Design review of a nanobody against the LexA repressor DNA-binding domain

The nanobody covered a partly helical patch of a bacterial LexA repressor DNA-binding domain-containing protein. Tyrosines, leucines and a phenylalanine lay there among polar side chains, beside a loop rich in proline and arginine. Every structure and binding outcome described here was computed, and none was measured.

The target sequence was: MKPPYTERQGQFLAYLYQYSLLNGCAPSEADMQQFFQVTPPTVHQMVLTLERRGFIRRVPGQARSITLTVPPESLPSLRRPQDRASKQEI

The starting nanobody was: EVQLVESGGGLVQPGGSLTLSCAASGSTSGINAAAWYRQAPGKKRELVAGILPGDITLYADSVKGRFTISRDNAKNSVYLQMNSLRAEDTAVYYCAVTPESDPFKLHWGQGTLVTVSS

The two are predicted to dock like this:
């Protein structure tokens, strides 16, 4: 079954879930920048995209407020983030 | 169901080292993610270190540079190397894992006591 999100969106969602499961709170955008090795604007645009697509909810201006709206069992396995750079693809 | 057994706790002087071990049994597919938590008397349980798929590690700020989490998939085991121990590291340490067969919830061990005292 094809997921409703792109491969890269799926990786961000998987990270959000796994981080939250272990830490009991959502990652900051800085945590995402470091994990995915991307710039602050790239992370922020991804967060806005995921929110627009209805895959997450958040409180604008509040750190660590992201929650997922997709079932966790539908998420892909989290991979090491050294695959293709997202800013150059699809 | 997955059963977890922590070991390696004990009494140690400040500046000392301990290695905690967590062995998983009853698992059919191995460990997906794992973490160590600790709870000091009168305090909330807190994350100490975690290891995500792809061996991506997470550490609490209070332990960065002193503690190292690792795992051995062949032995279904998770380890916490604790160096430069301080009195404030005194706590019951708990192992938690998500099995590969059900990676969406944590399974918890019974805890092992670490006491750091002069």
């Amino acid at each position: 079954m094809k997921p409703p999100y792109t491969e890269r969106q799926g990786q961000f969602l998987a990270y959000l879930y796994q981080y939250s499961l272990l830490n009991g709170c959502a990652p900051s955008e800085a945590d995402m920048q470091q994990f995915f090795q991307v710039t602050p604007p790239t992370v922020h645009q991804m967060v806005l995209t995921l929110e627009r697509r209805g895959f997450i909810r958040r409180v604008p201006g509040q750190a660590r407020s992201i929650t997922l709206t997709v079932p966790p069992e539908s998420l892909p396995s989290l991979r090491r983030p050294q695959d293709r750079a997202s800013k150059q693809e699809i | 169901e997955v059963q977890l057994v922590e070991s390696g706790g004990g009494l140690v002087q400040p500046g000392g080292s301990l290695t905690l071990s967590c062995a998983a049994s009853g698992s059919t597919s191995g460990i997906n993610a794992a973490a160590w938590y600790r709870q000091a008397p009168g305090k909330k349980r807190e994350l100490v270190a975690g290891i995500l798929p792809g061996d991506i590690t997470l550490y609490a700020d209070s332990v960065k540079g002193r503690f190292t989490i690792s795992r051995d998939n062949a032995k279904n085991s998770v380890y916490l190397q604790m160096n430069s121990l301080r009195a404030e590291d005194t706590a019951v340490y708990y192992c938690a894992v998500t099995p590969e067969s059900d990676p969406f919830k944590l399974h918890w061990g019974q805890g092992t006591l670490v006491t750091v005292s002069s």

Residues are numbered sequentially along each chain, not by an antibody scheme. At the start, the binder's framework residues Y37 and L47 met target L22 and N23. Its CDR2 loop reached target Y19, L22, F35 and R80, while CDR3 lay against target Y17, L21, P72 and E73. Each mutant was made from and compared with the best design at the time, called the template.

The first mutant combined P53R in CDR2 with K105F in CDR3. The proline had only grazed target L78, and the lysine target Y17 and L21. The swaps weakened predicted binding greatly, and the template stayed. No reliable pose emerged, so contacts could not explain the loss.

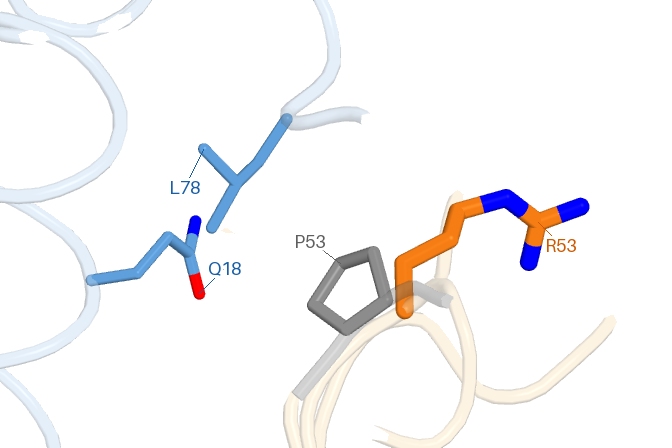
P53R is overlaid on the template's pose near target Q18 and L78, with the old side chain gray, the new one orange and target residues blue. Here and below, any dashes link polar atoms that lie close in one sampled model; the description keeps to bonds found in a majority of the models.

L52I in CDR2 came with P103L in CDR3. The leucine had rested on target L22, while the proline had brushed target Y17, Q18 and L21. When evaluated, the pair hurt predicted binding and was dropped. The mutant could not be placed with confidence, leaving each swap's part unclear.

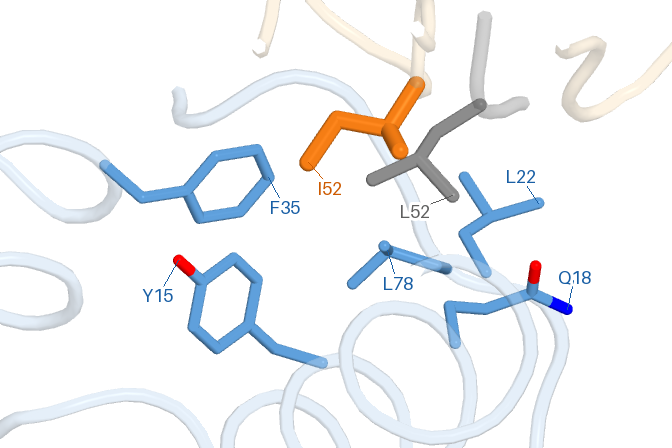
L52I is shown with target Y15, Q18, L22, F35 and L78.

A33V in CDR1 was paired with F104R in CDR3. The alanine had scarcely reached target Q18. The phenylalanine had lain against target Y17, P72 and E73, with its backbone hydrogen-bonded to Y17. This pair tended to improve modelled binding and became the template. V33 now pressed against target Q18 and L22, while R104 kept the old contacts except the packing against Y17. Elsewhere, binder N32 gained a hydrogen bond to the backbone of target L78, binder P53 and P103 settled against target R79 and S77 respectively, and binder L52 left target L22. Valine may have filled a small gap, and arginine may have suited the acidic E73, but neither swap was tested alone.

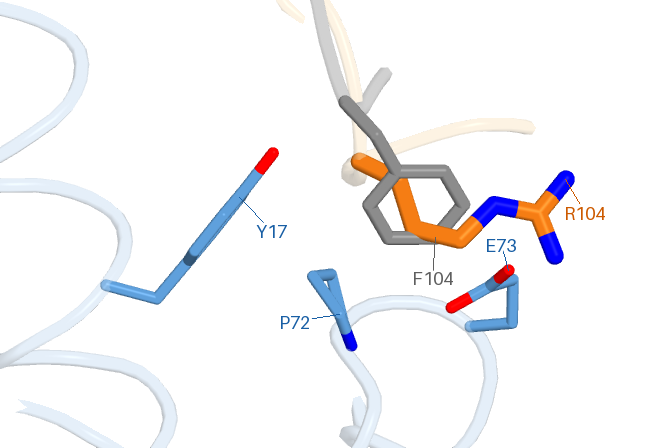
F104R is shown with target Y17, P72 and E73.

P53Y and P103H put aromatic rings in place of prolines. Binder P53 had sat against target L78 and R79, while binder P103 had touched target S77 and made a backbone hydrogen bond to target Q18. Under these swaps, the interface was predicted to become much weaker, and neither was kept. No dependable pose was found. Added bulk or the loss of proline's stiffness could have disturbed the loops.

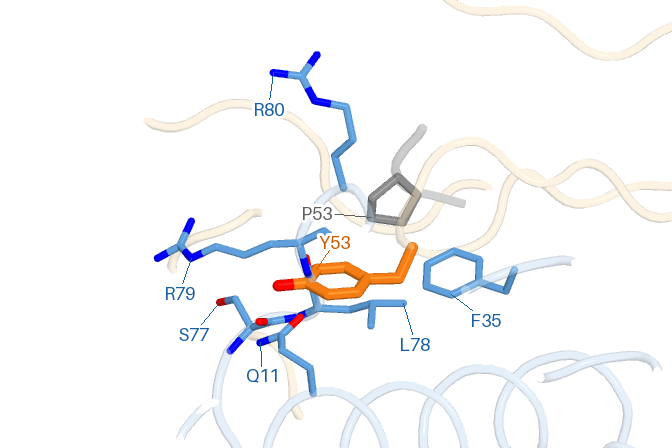
P53Y is overlaid on the template's pose among target Q11, F35 and S77 through R80.

The next mutant carried G54Y in CDR2 and R104T. The glycine had just reached target R80, and the arginine had engaged target Y17, P72 and E73. Computed binding moved sharply downward relative to the template, which was retained. The pose was too uncertain to explain why, although glycine allows backbone turns that tyrosine does not, and threonine lacks arginine's reach and charge.

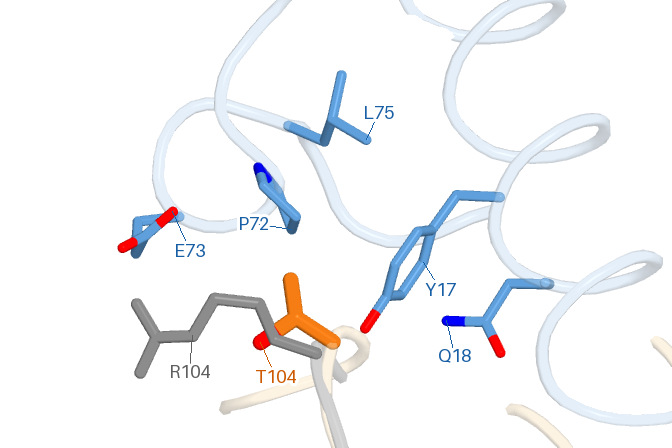
R104T is overlaid on the template's pose near target Y17, Q18, P72, E73 and L75.

N32Y in CDR1 was combined with P53S. The asparagine had hydrogen-bonded to the backbone of target L78, and the proline had leaned on target L78 and R79. With these swaps, predicted binding held about steady, so the template stayed. The pose shifted, however. Y32 lay against target Y17, Q18 and L21 and hydrogen-bonded to Q18, while S53 touched target S77 and bonded to Q18 and the L78 backbone. Binder L52 traded target F35 for Q18, L22 and L78, binder V33 left target L22, and binder P103 lost its bond to target Q18. The gains and losses apparently cancelled.

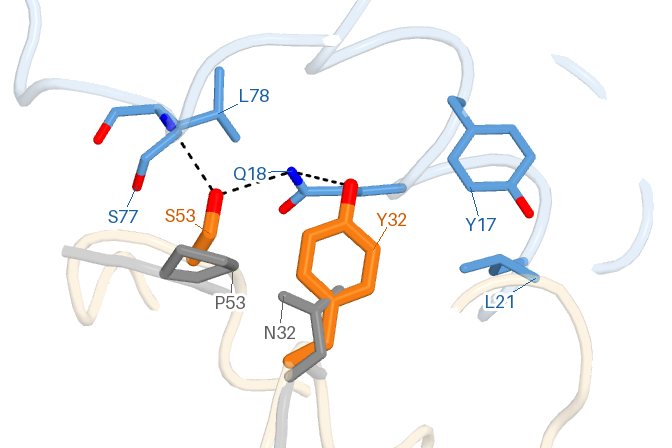
P53S and N32Y are shown with target Y17, Q18, L21, S77 and L78, the old binder overlaid on the new pose.

G54L and R104N replaced the glycine near target R80 and the arginine lying across target P72 and E73. The swaps weakened modelled binding severely and were discarded. L54 only skimmed target L78 and R79. N104 touched and hydrogen-bonded to target Y17 but no longer covered P72 and E73. Binder N32 also lost its bond to target L78, and binder P53 came off target R79. A looser hold on both the target's loop and its P72 and E73 patch probably contributed.

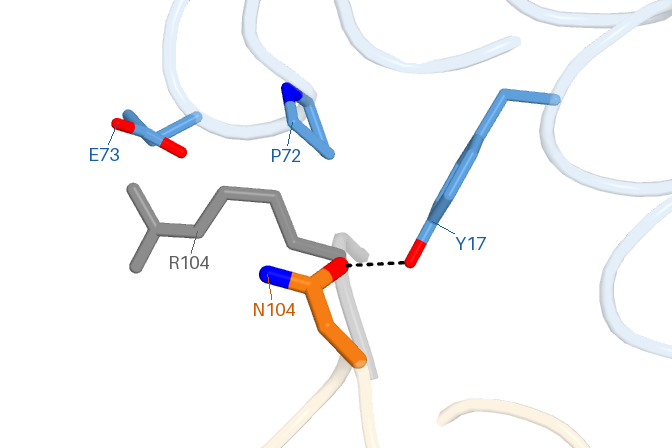
R104N is shown with target Y17, P72 and E73.

P103L was then made alone, replacing the proline that touched target S77 and bonded through its backbone to target Q18. On evaluation, it hurt predicted binding badly and was set aside. L103 lost both contacts and only brushed target Y17. In this template, proline may have held CDR3 in the shape those contacts required.

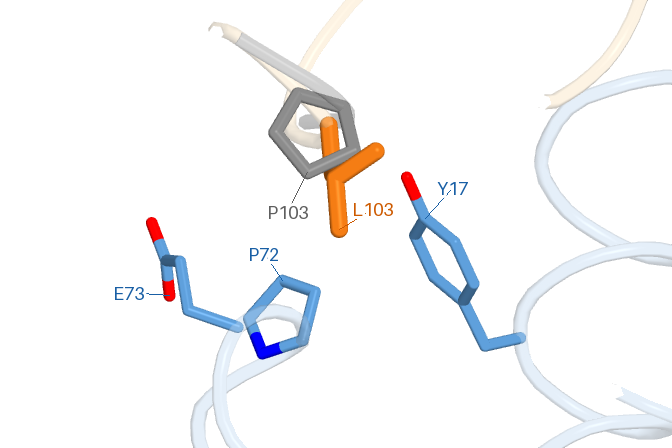
P103L is shown with target Y17, P72 and E73, the old binder overlaid on the new pose.

N32T changed the asparagine that bonded to the backbone of target L78. The swap tended to worsen computed binding by a wide margin, and the template stood. T32 made no consistent contact with the target. Although polar, threonine was probably too short to make the same bond.

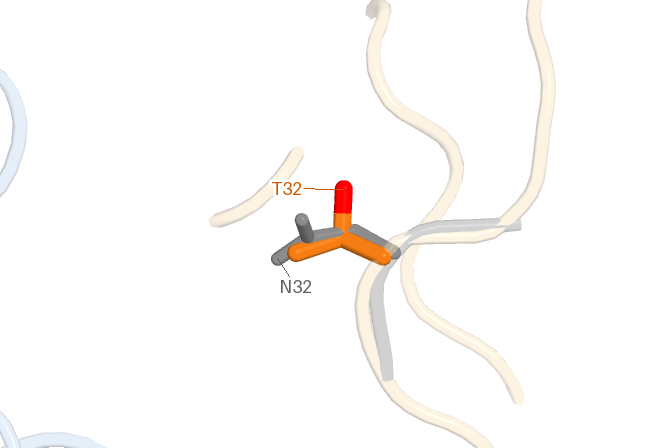
N32T is shown with the old binder overlaid on the new pose and no target residue close enough to draw.

L52I was tried alone, at a leucine that now lay against target Y15 and F35. Under this swap, the interface was expected to become far weaker, so leucine stayed. There was no trustworthy pose to inspect. Isoleucine is equally large but branches nearer the backbone, which suggests that shape mattered here beyond hydrophobicity.

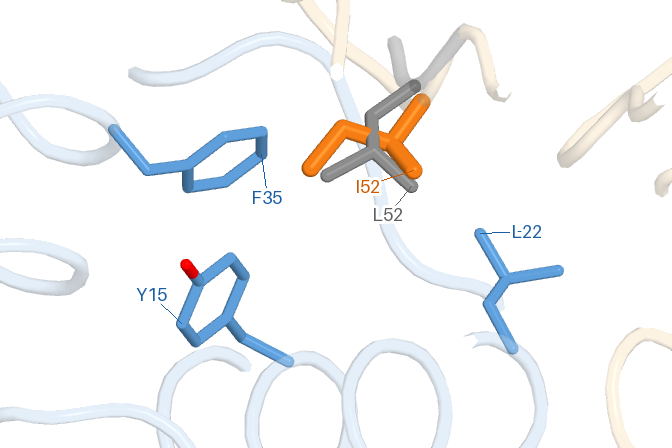
L52I is overlaid on the template's pose near target Y15, L22 and F35.

V33Y came with G54D. The valine had fitted against target Q18 and L22, and the glycine had lightly touched target R80. Predicted binding fell far below that of the template, which remained. No convincing pose resulted. Tyrosine may have been too large for valine's space, and any attraction between aspartate and the target's arginines was evidently insufficient.

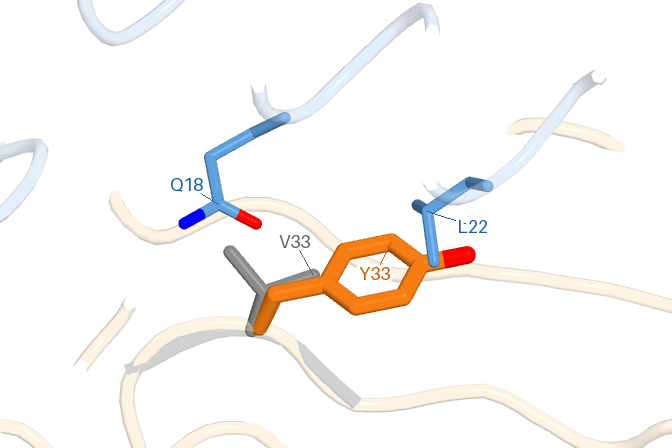
V33Y is overlaid on the template's pose beside target Q18 and L22.

V33T exchanged a methyl for a hydroxyl on the side chain contacting target Q18 and L22. With this swap, modelled binding weakened greatly, and valine was kept. T33 still met target L22 but no longer packed against Q18. Since the two side chains are nearly the same shape, the position probably needed a nonpolar surface.

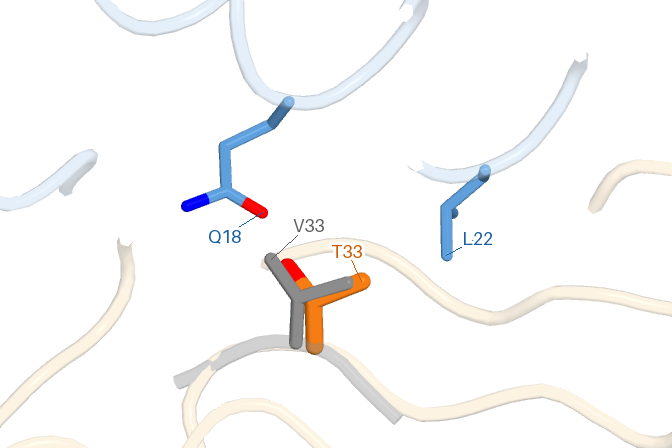
V33T is shown with target Q18 and L22.

L58M altered a CDR2 leucine that, in this template, made only glancing contact with target N23. The swap improved predicted binding, and the mutant became the template. M58 nestled against target Y19 and L22. Its longer, flexible, unbranched side chain likely reached a hydrophobic patch that leucine had been missing in this pose.

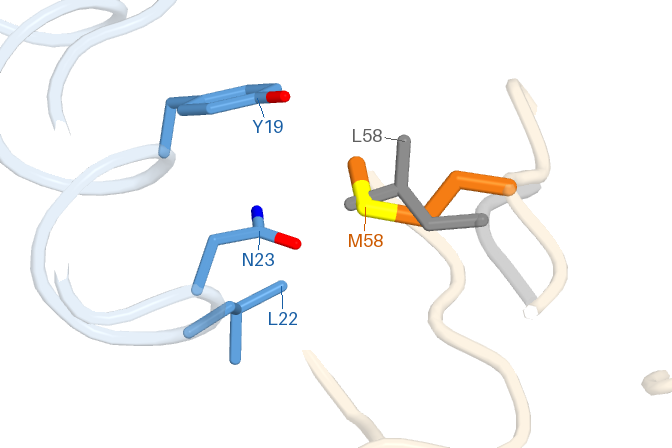
L58M is shown with target Y19, L22 and N23.

N32Y was next made alone, replacing the asparagine bonded to the backbone of target L78. When evaluated, it hurt computed binding heavily and was dropped. Y32 also bonded to that backbone and lay against target Q18, S77 and L78, but binder P53 lost target R79. These contacts did not readily explain so large a loss. Tyrosine had been tolerated alongside P53S in a shifted pose, so it may have been harder to accommodate with the proline present.

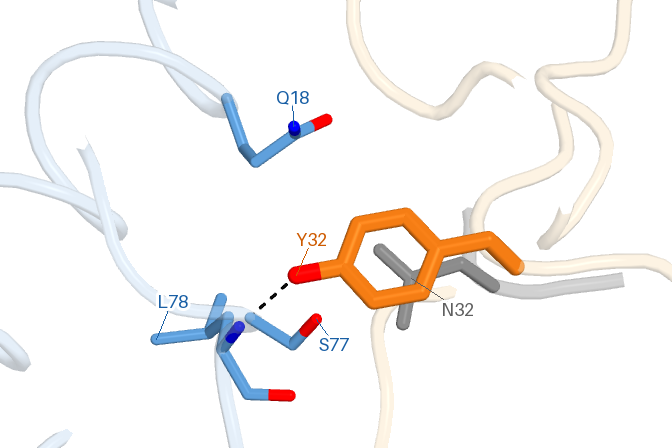
N32Y is shown with target Q18, S77 and L78.

I56R in CDR2 was paired with P103L. The isoleucine had rested on target F35 and P81, while the proline had touched target S77 and bonded through its backbone to target Q18. The pair tended to improve predicted binding and became the template. Both new residues preserved those contacts. In addition, binder N32 gained a hydrogen bond to target S77, and binder T98 in CDR3 touched and hydrogen-bonded to target Q18. P103L alone had been very damaging in the earlier prediction, so R56, M58 or both may have let CDR3 seat differently. Neither new swap could be credited separately.

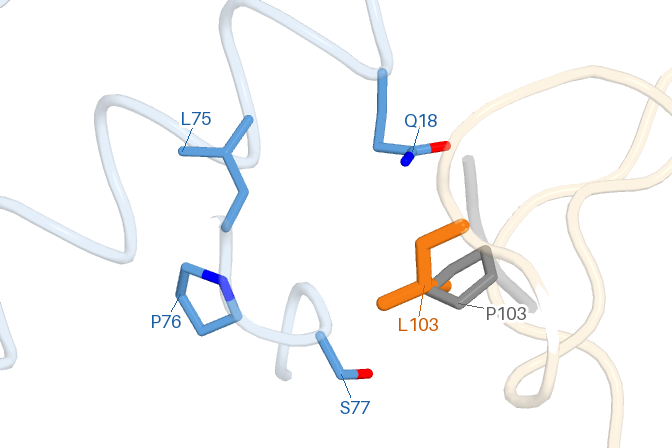
P103L is shown with target Q18, L75, P76 and S77.

P53W and G54Y placed neighboring aromatics in CDR2. The proline had lain against target L78 and R79, and the glycine had grazed target R80 and P81. Under these swaps, the modelled interface became much weaker, and the template stayed. In a shifted pose, W53 reached target Q11, F35, F36 and L78, and Y54 met target R79 and P81. Binder R104 gained a salt bridge to target E73, and binder L103 a backbone bond to target Y17. However, binder N32 lost its bond to target S77, and binder Y37 and R56 lost their packing against target L22 and P81 respectively. The rings seem to have made their contacts at the expense of the overall fit.

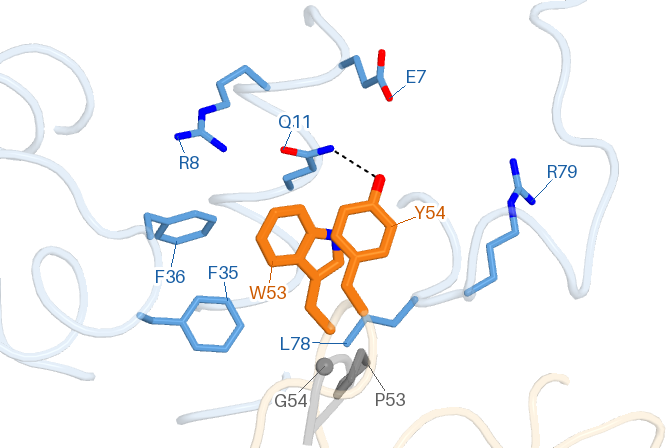
P53W and G54Y are shown with target E7, R8, Q11, F35, F36, L78 and R79.

P53L was combined with L106K in CDR3. The proline had contacted target L78 and R79, and the leucine had covered target L21. Computed binding moved steeply downward relative to the template, and neither swap was kept. No reliable pose showed why, although a charged lysine would plausibly be a poor partner for target L21, and CDR2 may have missed its proline.

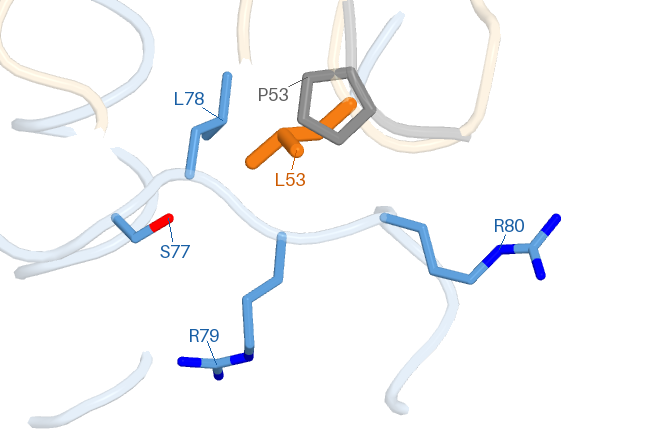
P53L is overlaid on the template's pose beside target S77, L78, R79 and R80.

The best design overall carried A33V, I56R, L58M, P103L and F104R. It was predicted to bind far better than the starting nanobody, and its interface was modelled with confidence.

Its sequence was: EVQLVESGGGLVQPGGSLTLSCAASGSTSGINVAAWYRQAPGKKRELVAGILPGDRTMYADSVKGRFTISRDNAKNSVYLQMNSLRAEDTAVYYCAVTPESDLRKLHWGQGTLVTVSS

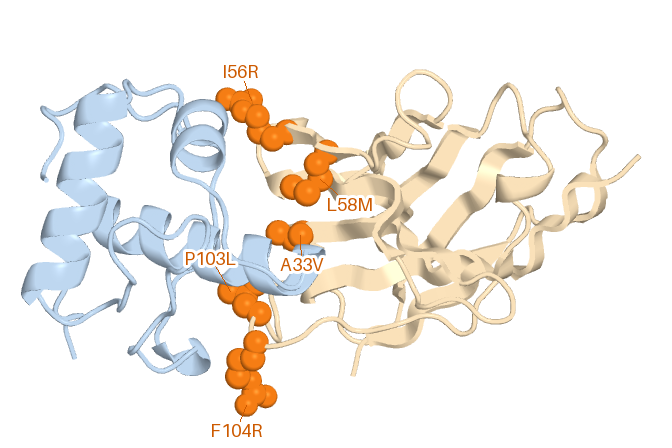
The whole final complex is shown with the target pale blue, the binder pale orange and the side chains that differ from the start as orange spheres.

On the target's helical face, the predictions favored closely fitted, largely nonpolar binder side chains: a small V33 against target Q18 and L22, L52 against target Y15 and F35, a flexible M58 against target Y19 and L22, and L106 against target L21. Hydrogen bonds surrounded this packing, from binder Y37 to the backbone of target L22, from binder T98 and the L103 backbone to target Q18, and from the binder's R104 backbone to target Y17. Long arginines fitted at binder position 56, over target F35 and P81, and at 104, over target P72 and E73, though each arrived with another swap. Along the target's loop, the favored design had binder N32 bonding to target S77 and the L78 backbone, binder E100 bonding to target S77, and a compact P53 and G54 turn beside target L78 and R79.

The predictions disfavored even subtle departures such as threonine at binder positions 32 or 33 and isoleucine at 52. They also went against every mutant with a larger residue at 53 or 54, although all of those carried a second swap. Tyrosine at 32 and leucine at 103 depended on the surrounding sequence. Overall, the predictions favored keeping both the helical face and the loop engaged over adding bulk to gain contacts.